# Designing a minibinder against a Puniceicoccales endonuclease

The target is an endonuclease from Puniceicoccales, possibly just one domain of it.

Target sequence: MGRFGEKLAGRYCRKRLQYRIIARNWRFKRYELDLICRDGGVLVFIEVRTRRADALVSGYYSVDRLKKARLELACKAYLRQMCCPPKHFRFDIIEVQILKSGRGEPRHYKNIELFHKHYRPKY

Starting binder sequence: QNFFFFLPKDPEGRRKIFEQAMERFRRERDYDFALDFADEVVQQASEDDDEVLDQLREFMNFVFDDQ

The two are predicted to dock like this:
């Protein structure tokens, strides 16, 4: 189930979003990242979620604080191992809803807050 | 590898653990240590322990400083 959703998300990224896939299923220590892409000059970390369709499901997906912490650590670990880490990066969620027909329907939730930033005056 | 520690249940004990980690990072600038420490906190935390997660957020900000 998860592998199928990840394949669909990857195809959606390449064909619909025109992203370039950098890595799939990256693992290091206890860190796991489903999909890492480039959207032009921006590095995009993508969490893929697969869910069977019931008629009552809303389109929004949120991640609790503990899961966000795990994902932030994984993204930071990935950035540290890059020889030329990019200046701009973001975190997205792609939810793949599996319909009764067996067809997967991706929904893209762009720029989910994962990397907390302090407000800092430029001066 | 040697990051076995008990995350104290009391706020003051937790504060001391985080202060020790922050001081070690300030001294050594070891990002792998910082990530391993943070990961161990996540492994011991519960989903509804907002104080631990706030302390972890402060630690992550201290280490990564949004630079």
């Amino acid at each position: 189930m998860g592998r199928f959703g990840e394949k669909l998300a990857g195809r959606y990224c390449r064909k619909r979003l025109q992203y370039r896939i950098i890595a799939r299923n990256w693992r290091f220590k206890r860190y796991e990242l489903d999909l890492i892409c480039r959207d032009g000059g921006v590095l995009v970390f993508i969490e893929v979620r697969t869910r069977r369709a019931d008629a009552l499901v809303s389109g929004y997906y949120s991640v609790d604080r503990l899961k966000k912490a795990r994902l932030e650590l994984a993204c930071k670990a990935y950035l540290r191992q890059m020889c030329c880490p990019p200046k701009h990066f973001r975190f997205d969620i792609i939810e793949v809803q599996i319909l009764k027909s067996g067809r997967g329907e991706p929904r893209h939730y762009k720029n989910i807050e994962l990397f907390h930033k302090h407000y800092r005056p430029k001066y | 590898q040697n990051f076995f520690f008990f995350l104290p249940k009391d706020p003051e004990g937790r504060r001391k653990i985080f202060e020790q980690a922050m001081e070690r990072f300030r001294r050594e600038r070891d990002y792998d240590f910082a990530l391993d420490f943070a990961d161990e906190v996540v492994q011991q935390a519960s989903e509804d322990d907002d104080e631990v997660l706030d302390q972890l957020r402060e630690f992550m900000n201290f280490v990564f400083d949004d630079q």

All structures and outcomes here come from computation, not from experiment.

## Arginine at 43, isoleucine at 50

The first variant has arginine in place of Gln43 and isoleucine in place of Asp50, and is expected to hurt binding badly. In the binder's second helix, position 43 goes from resting against target Arg30 to setting a positive charge beside it. In the third helix, position 50 trades a salt bridge with target Arg65 for simple packing. Binder Asp32 also loses its salt bridge to target Arg80. The poorer charge matching may contribute, and the starting design remains the parent sequence.

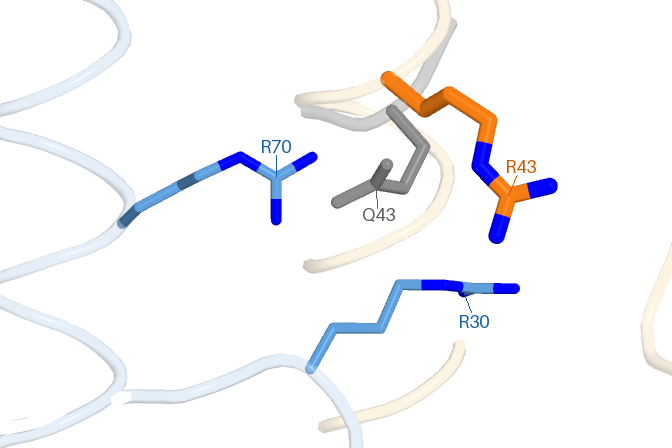
Arginine in place of binder Gln43 near target Arg30 and Arg70, with the old side chain gray, the new one orange and target residues blue. These views use one predicted model apiece and draw its polar contacts as dashes; the text goes by what most predictions agree on, which may be fewer bonds.

## Glycine at 38 and 57, glutamine at 50, tyrosine at 53

Glycine in place of Ala38 and Arg57, glutamine in place of Asp50 and tyrosine in place of Leu53 are together expected to hurt greatly. No reliable complex is predicted, so only the old contacts are known. Ala38 lies against target Leu73, Leu53 against target Arg65 and Leu66, and Arg57 pairs with target Glu72. Glycine offers no side chain and may also loosen the helices.

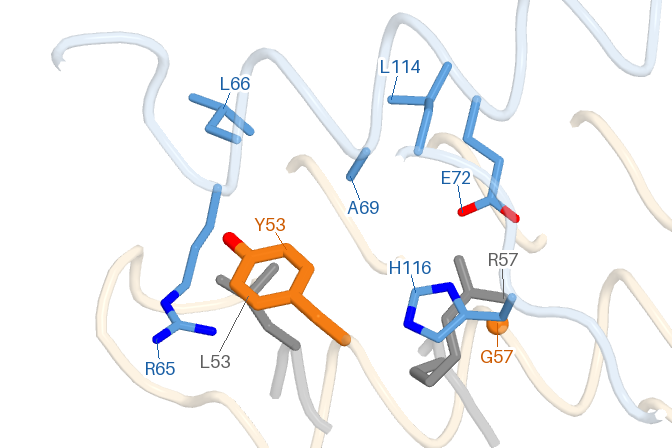
Tyrosine and glycine in place of binder Leu53 and Arg57, with target Arg65, Leu66, Glu72 and His116.

## Aspartate at 40, glutamine at 64

With aspartate in place of Glu40 and glutamine in place of Phe64, the variant is expected to help. The shorter acid keeps the salt bridge to target Arg30. Near the end of the binder's third helix, position 64 shifts from target Lys76 to Tyr119, while binder Arg57 comes near the like charge of target Lys76. These contacts do not clearly explain the gain. Both changes enter the parent sequence.

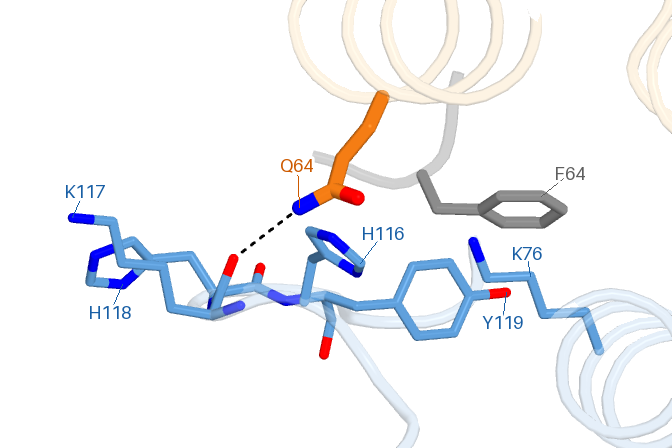
Glutamine in place of binder Phe64, with target Lys76, His118 and Tyr119.

## Tryptophan at 1, tyrosine at 3, glutamate at 53, histidine at 57

This variant carries tryptophan in place of Gln1, tyrosine in place of Phe3, glutamate in place of Leu53 and histidine in place of Arg57. It is expected to hurt severely, and its placement on the target is uncertain. The first two positions only graze target Arg30 in the parent sequence, so the others are likelier causes. Glutamate puts charge where leucine meets target Leu66, and histidine, shorter and mostly neutral, is a poor substitute in the salt bridge to target Glu72.

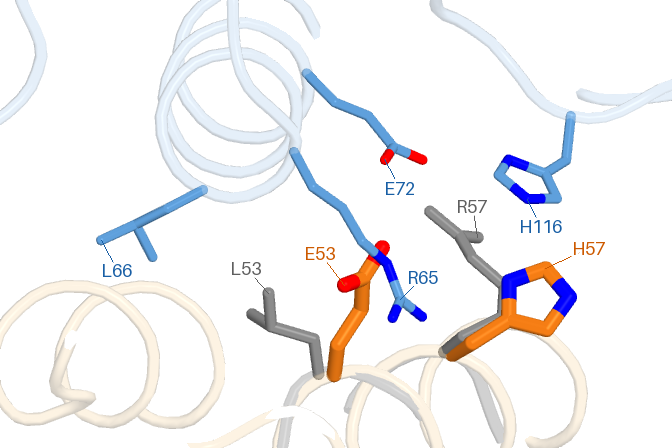
Histidine and glutamate in place of binder Arg57 and Leu53, overlaid on the parent sequence's pose beside target Arg65, Leu66, Glu72 and His116.

## Glycine at 36, asparagine at 50, phenylalanine at 53, arginine at 64

Next come glycine in place of Asp36, asparagine in place of Asp50, phenylalanine in place of Leu53 and arginine in place of Gln64. The set is expected to hurt heavily and yields no trustworthy pose. It removes the acids paired with target Lys29 and Arg65, enlarges the side chain against target Leu66, and adds positive charge facing an already basic surface. Their separate effects are unknown.

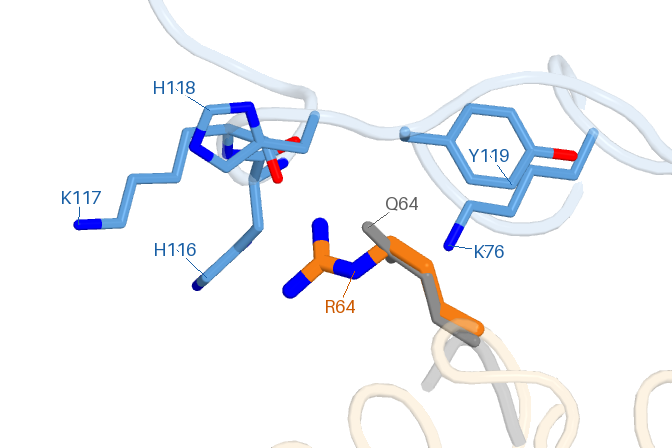
Arginine in place of binder Gln64, overlaid on the parent sequence's pose near target Lys76 and Tyr119.

## Glutamate at 3, tyrosine at 50

Glutamate in place of Phe3, with tyrosine in place of Asp50, is expected to hurt a great deal. Tyr50 only brushes target Arg65, and Glu3 makes no lasting target contact. Farther away, binder Leu35 loses its packing on target Lys76 and Arg80, and binder Val42 leaves target Leu73. This suggests a shifted second helix, perhaps because Phe3 supports the binder's own fold.

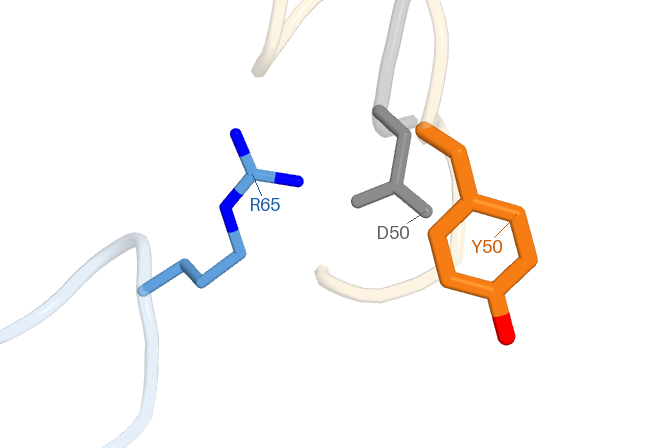
Tyrosine in place of binder Asp50, with target Arg65.

## Phenylalanine at 35, leucine at 42

Putting phenylalanine in place of Leu35 and leucine in place of Val42 is expected to hurt, though less than the earlier setbacks. The ring at 35 reaches target Phe28, Lys29 and Tyr31 but gives up Arg80. Leu42 keeps valine's packing on target Arg70 and Leu73, while binder Ala38 loses touch with that leucine. Two larger side chains on one helix face may fit poorly together, and neither is kept.

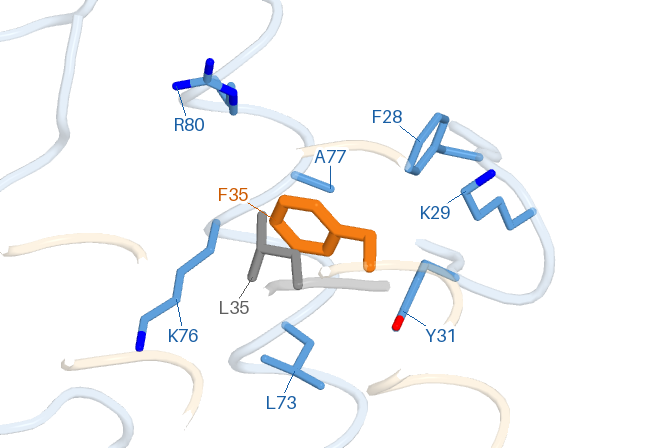
Phenylalanine in place of binder Leu35, with target Phe28, Lys29, Tyr31, Lys76, Ala77 and Arg80.

## Glutamine at 42, tyrosine at 47, methionine at 53, threonine at 57

Here the binder has glutamine in place of Val42, tyrosine in place of Glu47, methionine in place of Leu53 and threonine in place of Arg57. The changes are expected to hurt sharply, with no dependable pose to inspect. Glutamine brings a polar group where valine meets target Leu73, and threonine cannot form arginine's salt bridge with target Glu72. Either could outweigh relieving the like-charge pairing of Glu47 with target Asp64.

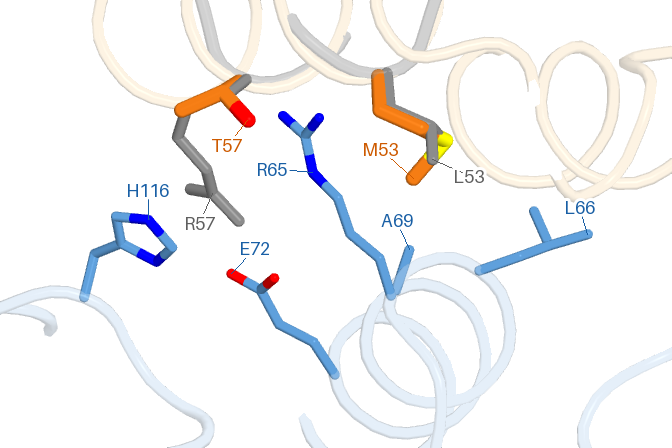
Threonine and methionine in place of binder Arg57 and Leu53, overlaid on the parent sequence's pose with target Arg65, Leu66, Glu72 and His116.

## Glutamate at 36, asparagine at 42, alanine at 53, isoleucine at 60

The combination of glutamate in place of Asp36, asparagine in place of Val42, alanine in place of Leu53 and isoleucine in place of Met60 is expected to hurt substantially. Again the binder cannot be placed with confidence. Position 36 stays acidic, but the other changes alter the nonpolar side chains covering target Leu66 and Leu73. Disrupting that cover is a plausible cause.

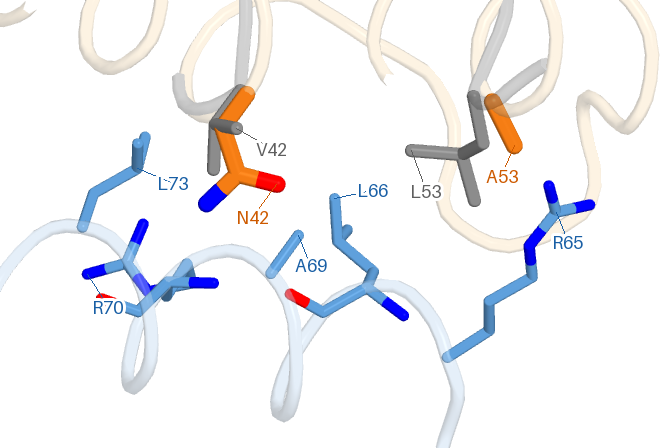
Asparagine and alanine in place of binder Val42 and Leu53, overlaid on the parent sequence's pose with target Leu66, Arg70 and Leu73.

## Isoleucine at 3, serine at 32 and 47, asparagine at 54

With isoleucine in place of Phe3, serine in place of Asp32 and Glu47, and asparagine in place of Asp54, the variant is expected to hurt markedly. Position 32 loses its salt bridge to target Arg80, and position 54 keeps only a hydrogen bond to target Arg65. In the binder's loop, Ser47 touches target Leu66, which binder Leu53 no longer does. Shedding so much negative charge probably suits this basic site poorly.

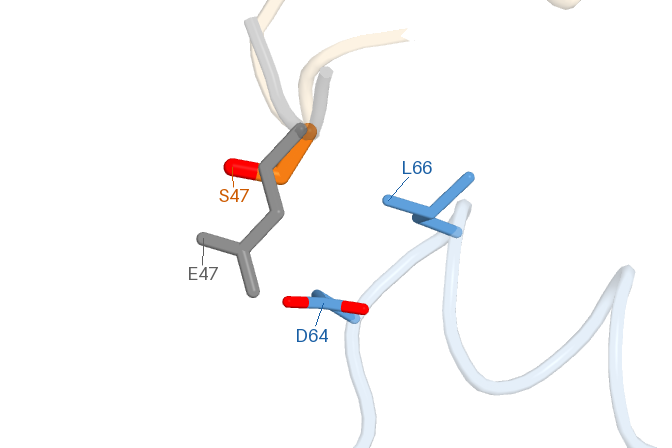
Serine in place of binder Glu47, with target Asp64 and Leu66.

## Phenylalanine at 35 and 64, arginine at 43, threonine at 50

Phenylalanine in place of Leu35 and Gln64, arginine in place of Gln43 and threonine in place of Asp50 are jointly expected to help. With Val42 retained, Phe35 spans target Phe28, Lys29, Tyr31, Leu73, Ala77 and Arg80. The restored Phe64 lies on target Leu73 and Lys76, and binder Asp39 and Glu47 gain hydrogen bonds involving the backbone.

There are apparent costs: Arg43 sits by the like charge of target Arg30, and binder positions 32, 40 and 50 lose their salt bridges. Broader aromatic packing may outweigh these, though no single change can be credited. Phe35 and Arg43 each appeared in a poorer variant, so context evidently matters. This becomes the parent sequence.

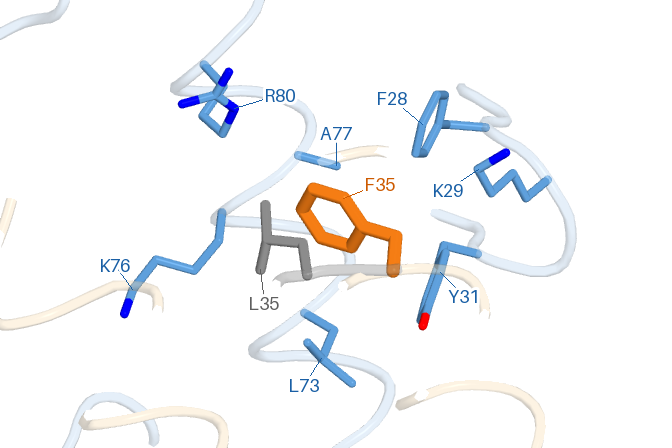
Phenylalanine in place of binder Leu35, among target Phe28, Lys29, Tyr31, Leu73, Ala77 and Arg80.

## Arginine at 31, alanine at 47

Arginine in place of the binder's Tyr31 and alanine in place of Glu47 are expected to hurt considerably. Arg31 still lies against target Arg80, but now with a like charge. Ala47 scarcely reaches target Asp64, Arg65 and Leu66, losing glutamate's hydrogen bonds to the backbone of the latter two. Those bonds may be worth more than glutamate's repulsion from target Asp64 costs.

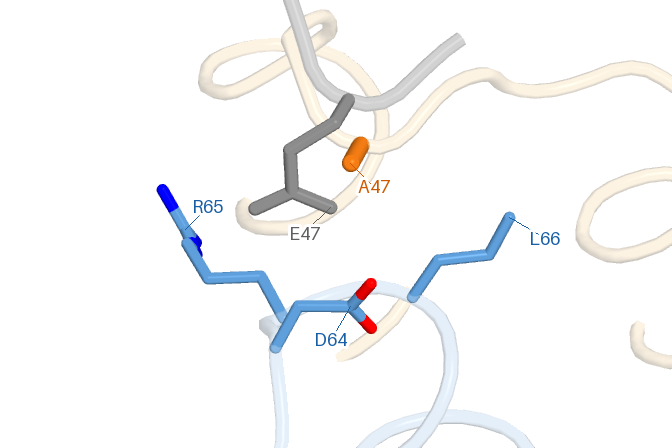
Alanine in place of binder Glu47, with target Asp64, Arg65 and Leu66.

## Glutamate at 39, leucine at 45, tryptophan at 64, lysine at 65

This variant has glutamate in place of Asp39, leucine in place of Ala45, tryptophan in place of Phe64 and lysine in place of Asp65. It is expected to hurt strongly. Despite keeping its charge, Glu39 loses the salt bridge to target Arg30 and the backbone hydrogen bond with target Tyr31, suggesting that length matters. Leu45 gains packing on target Leu66, but Trp64 leaves target Leu73 and binder Phe35 slips off target Phe28 and Lys29. Lys65 makes no stable contact.

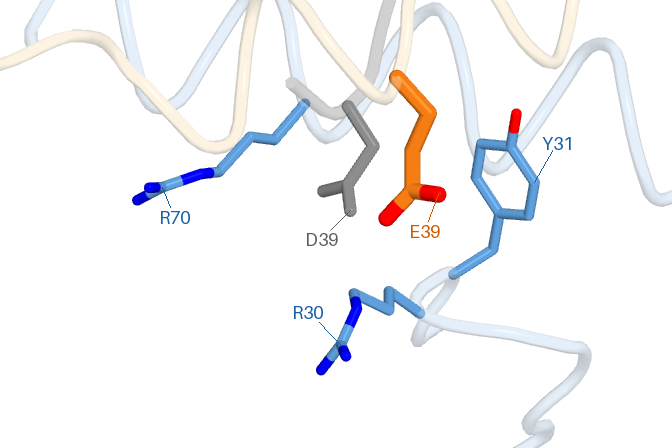
Glutamate in place of binder Asp39, with target Arg30, Tyr31 and Arg70.

## Isoleucine at 31, valine at 45, histidine at 61, glutamate at 65

Isoleucine in place of the binder's Tyr31, valine in place of Ala45, histidine in place of Asn61 and glutamate in place of Asp65 are expected to hurt by a wide margin. Ile31 still meets target Arg80, and Val45 only skims target Leu66. His61 newly touches target His116, His118 and Tyr119, and Glu65 also reaches His118. Meanwhile binder Phe35 loses its packing on target Lys29 and its backbone hydrogen bond with target Tyr31. Contacts at the edge apparently cannot repay a looser hold around Phe35.

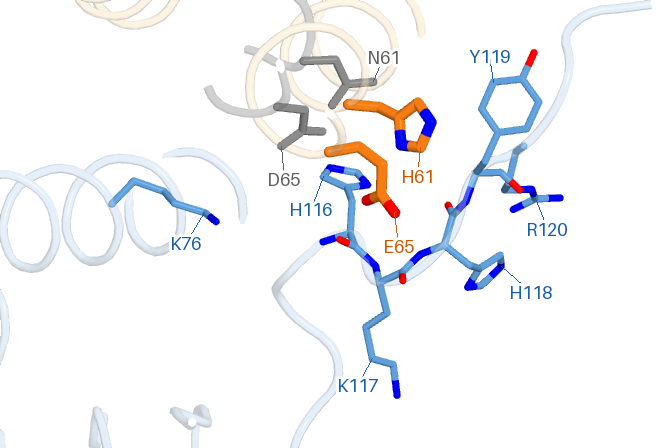
Glutamate and histidine in place of binder Asp65 and Asn61, with target His116, His118 and Tyr119.

## Glutamine at 32 and 50, phenylalanine at 39 and 43

With glutamine in place of Asp32 and Thr50, and phenylalanine in place of Asp39 and Arg43, the result is expected to hurt severely. Phe39 packs against target Arg30, Tyr31 and Arg70, but loses aspartate's salt bridge and hydrogen bond. Binder Phe35 again leaves target Phe28 and Lys29, while Gln32 and Phe43 make only faint contact. Removing the repulsion at 43 and adding a hydrogen bond from Gln50 to target Arg65 seem not to compensate.

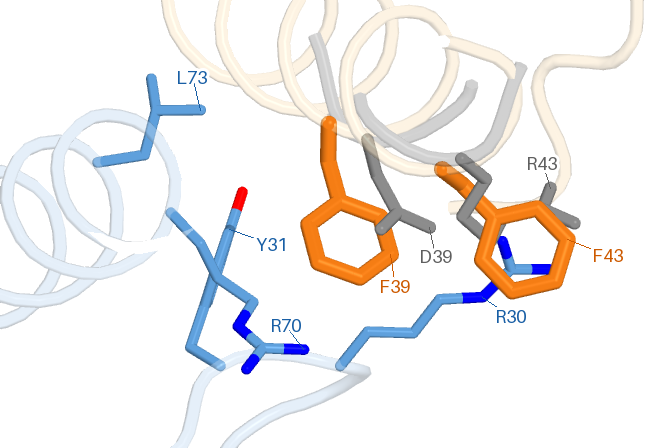
Phenylalanine in place of binder Asp39 and Arg43, with target Arg30, Tyr31 and Arg70.

## Isoleucine at 35, alanine at 36, tyrosine at 47, glutamine at 61

Isoleucine in place of Phe35, alanine in place of Asp36, tyrosine in place of Glu47 and glutamine in place of Asn61 are expected to hurt greatly. The predicted pose is too uncertain to read. Asn61 has no steady target contact to lose, but the other changes remove the broadly packed ring, the acid paired with target Lys29, and the carboxylate bonded to the target backbone at Arg65 and Leu66. Any of these could contribute.

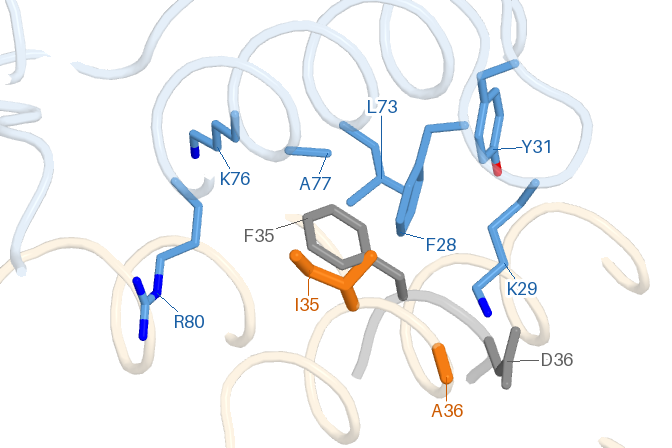
Isoleucine and alanine in place of binder Phe35 and Asp36, with target Phe28, Lys29, Tyr31 and Arg80.

## What the predictions favor

The best design has phenylalanine in place of Leu35, aspartate in place of Glu40, arginine in place of Gln43 and threonine in place of Asp50, with position 64 back to phenylalanine. Its interface is modelled confidently, and it is predicted to bind far better than the starting design.

Final binder sequence: QNFFFFLPKDPEGRRKIFEQAMERFRRERDYDFAFDFADDVVRQASEDDTEVLDQLREFMNFVFDDQ

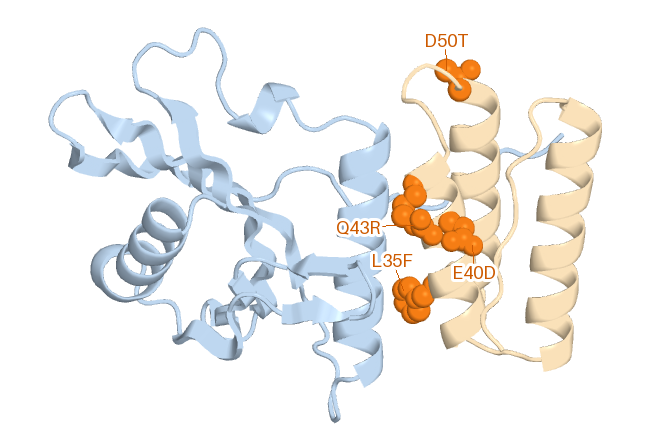
The final complex, with the target pale blue, the binder pale orange and side chains that differ from the start as orange spheres.

The predictions favor nonpolar cover along the target helix bearing Leu66, Arg70 and Leu73, supplied by binder Ala38, Val42, Leu53, Met60 and Phe64. Binder Phe35 links that helix to target Phe28, Lys29 and Tyr31, while the binder's own Tyr31 rests on target Arg80. Glutamine is also tolerated at binder position 64.

Around this packing they favor matched charges: binder Asp36, Asp39 and Asp54 for target Lys29, Arg30 and Arg65, and binder Arg57 for target Glu72 and His116. Binder Glu47 supplies hydrogen bonds to the target backbone. The salt bridges from binder positions 32, 40 and 50 appear dispensable when the rest fits well.

The changes to avoid are replacing binder Leu53, Arg57 or Asp36, which always accompanies an unreliable pose, altering Asp39 or Glu47, making position 42 polar, and gaining edge contacts at the expense of Phe35. Because every variant combines changes, these preferences remain inferences about individual positions.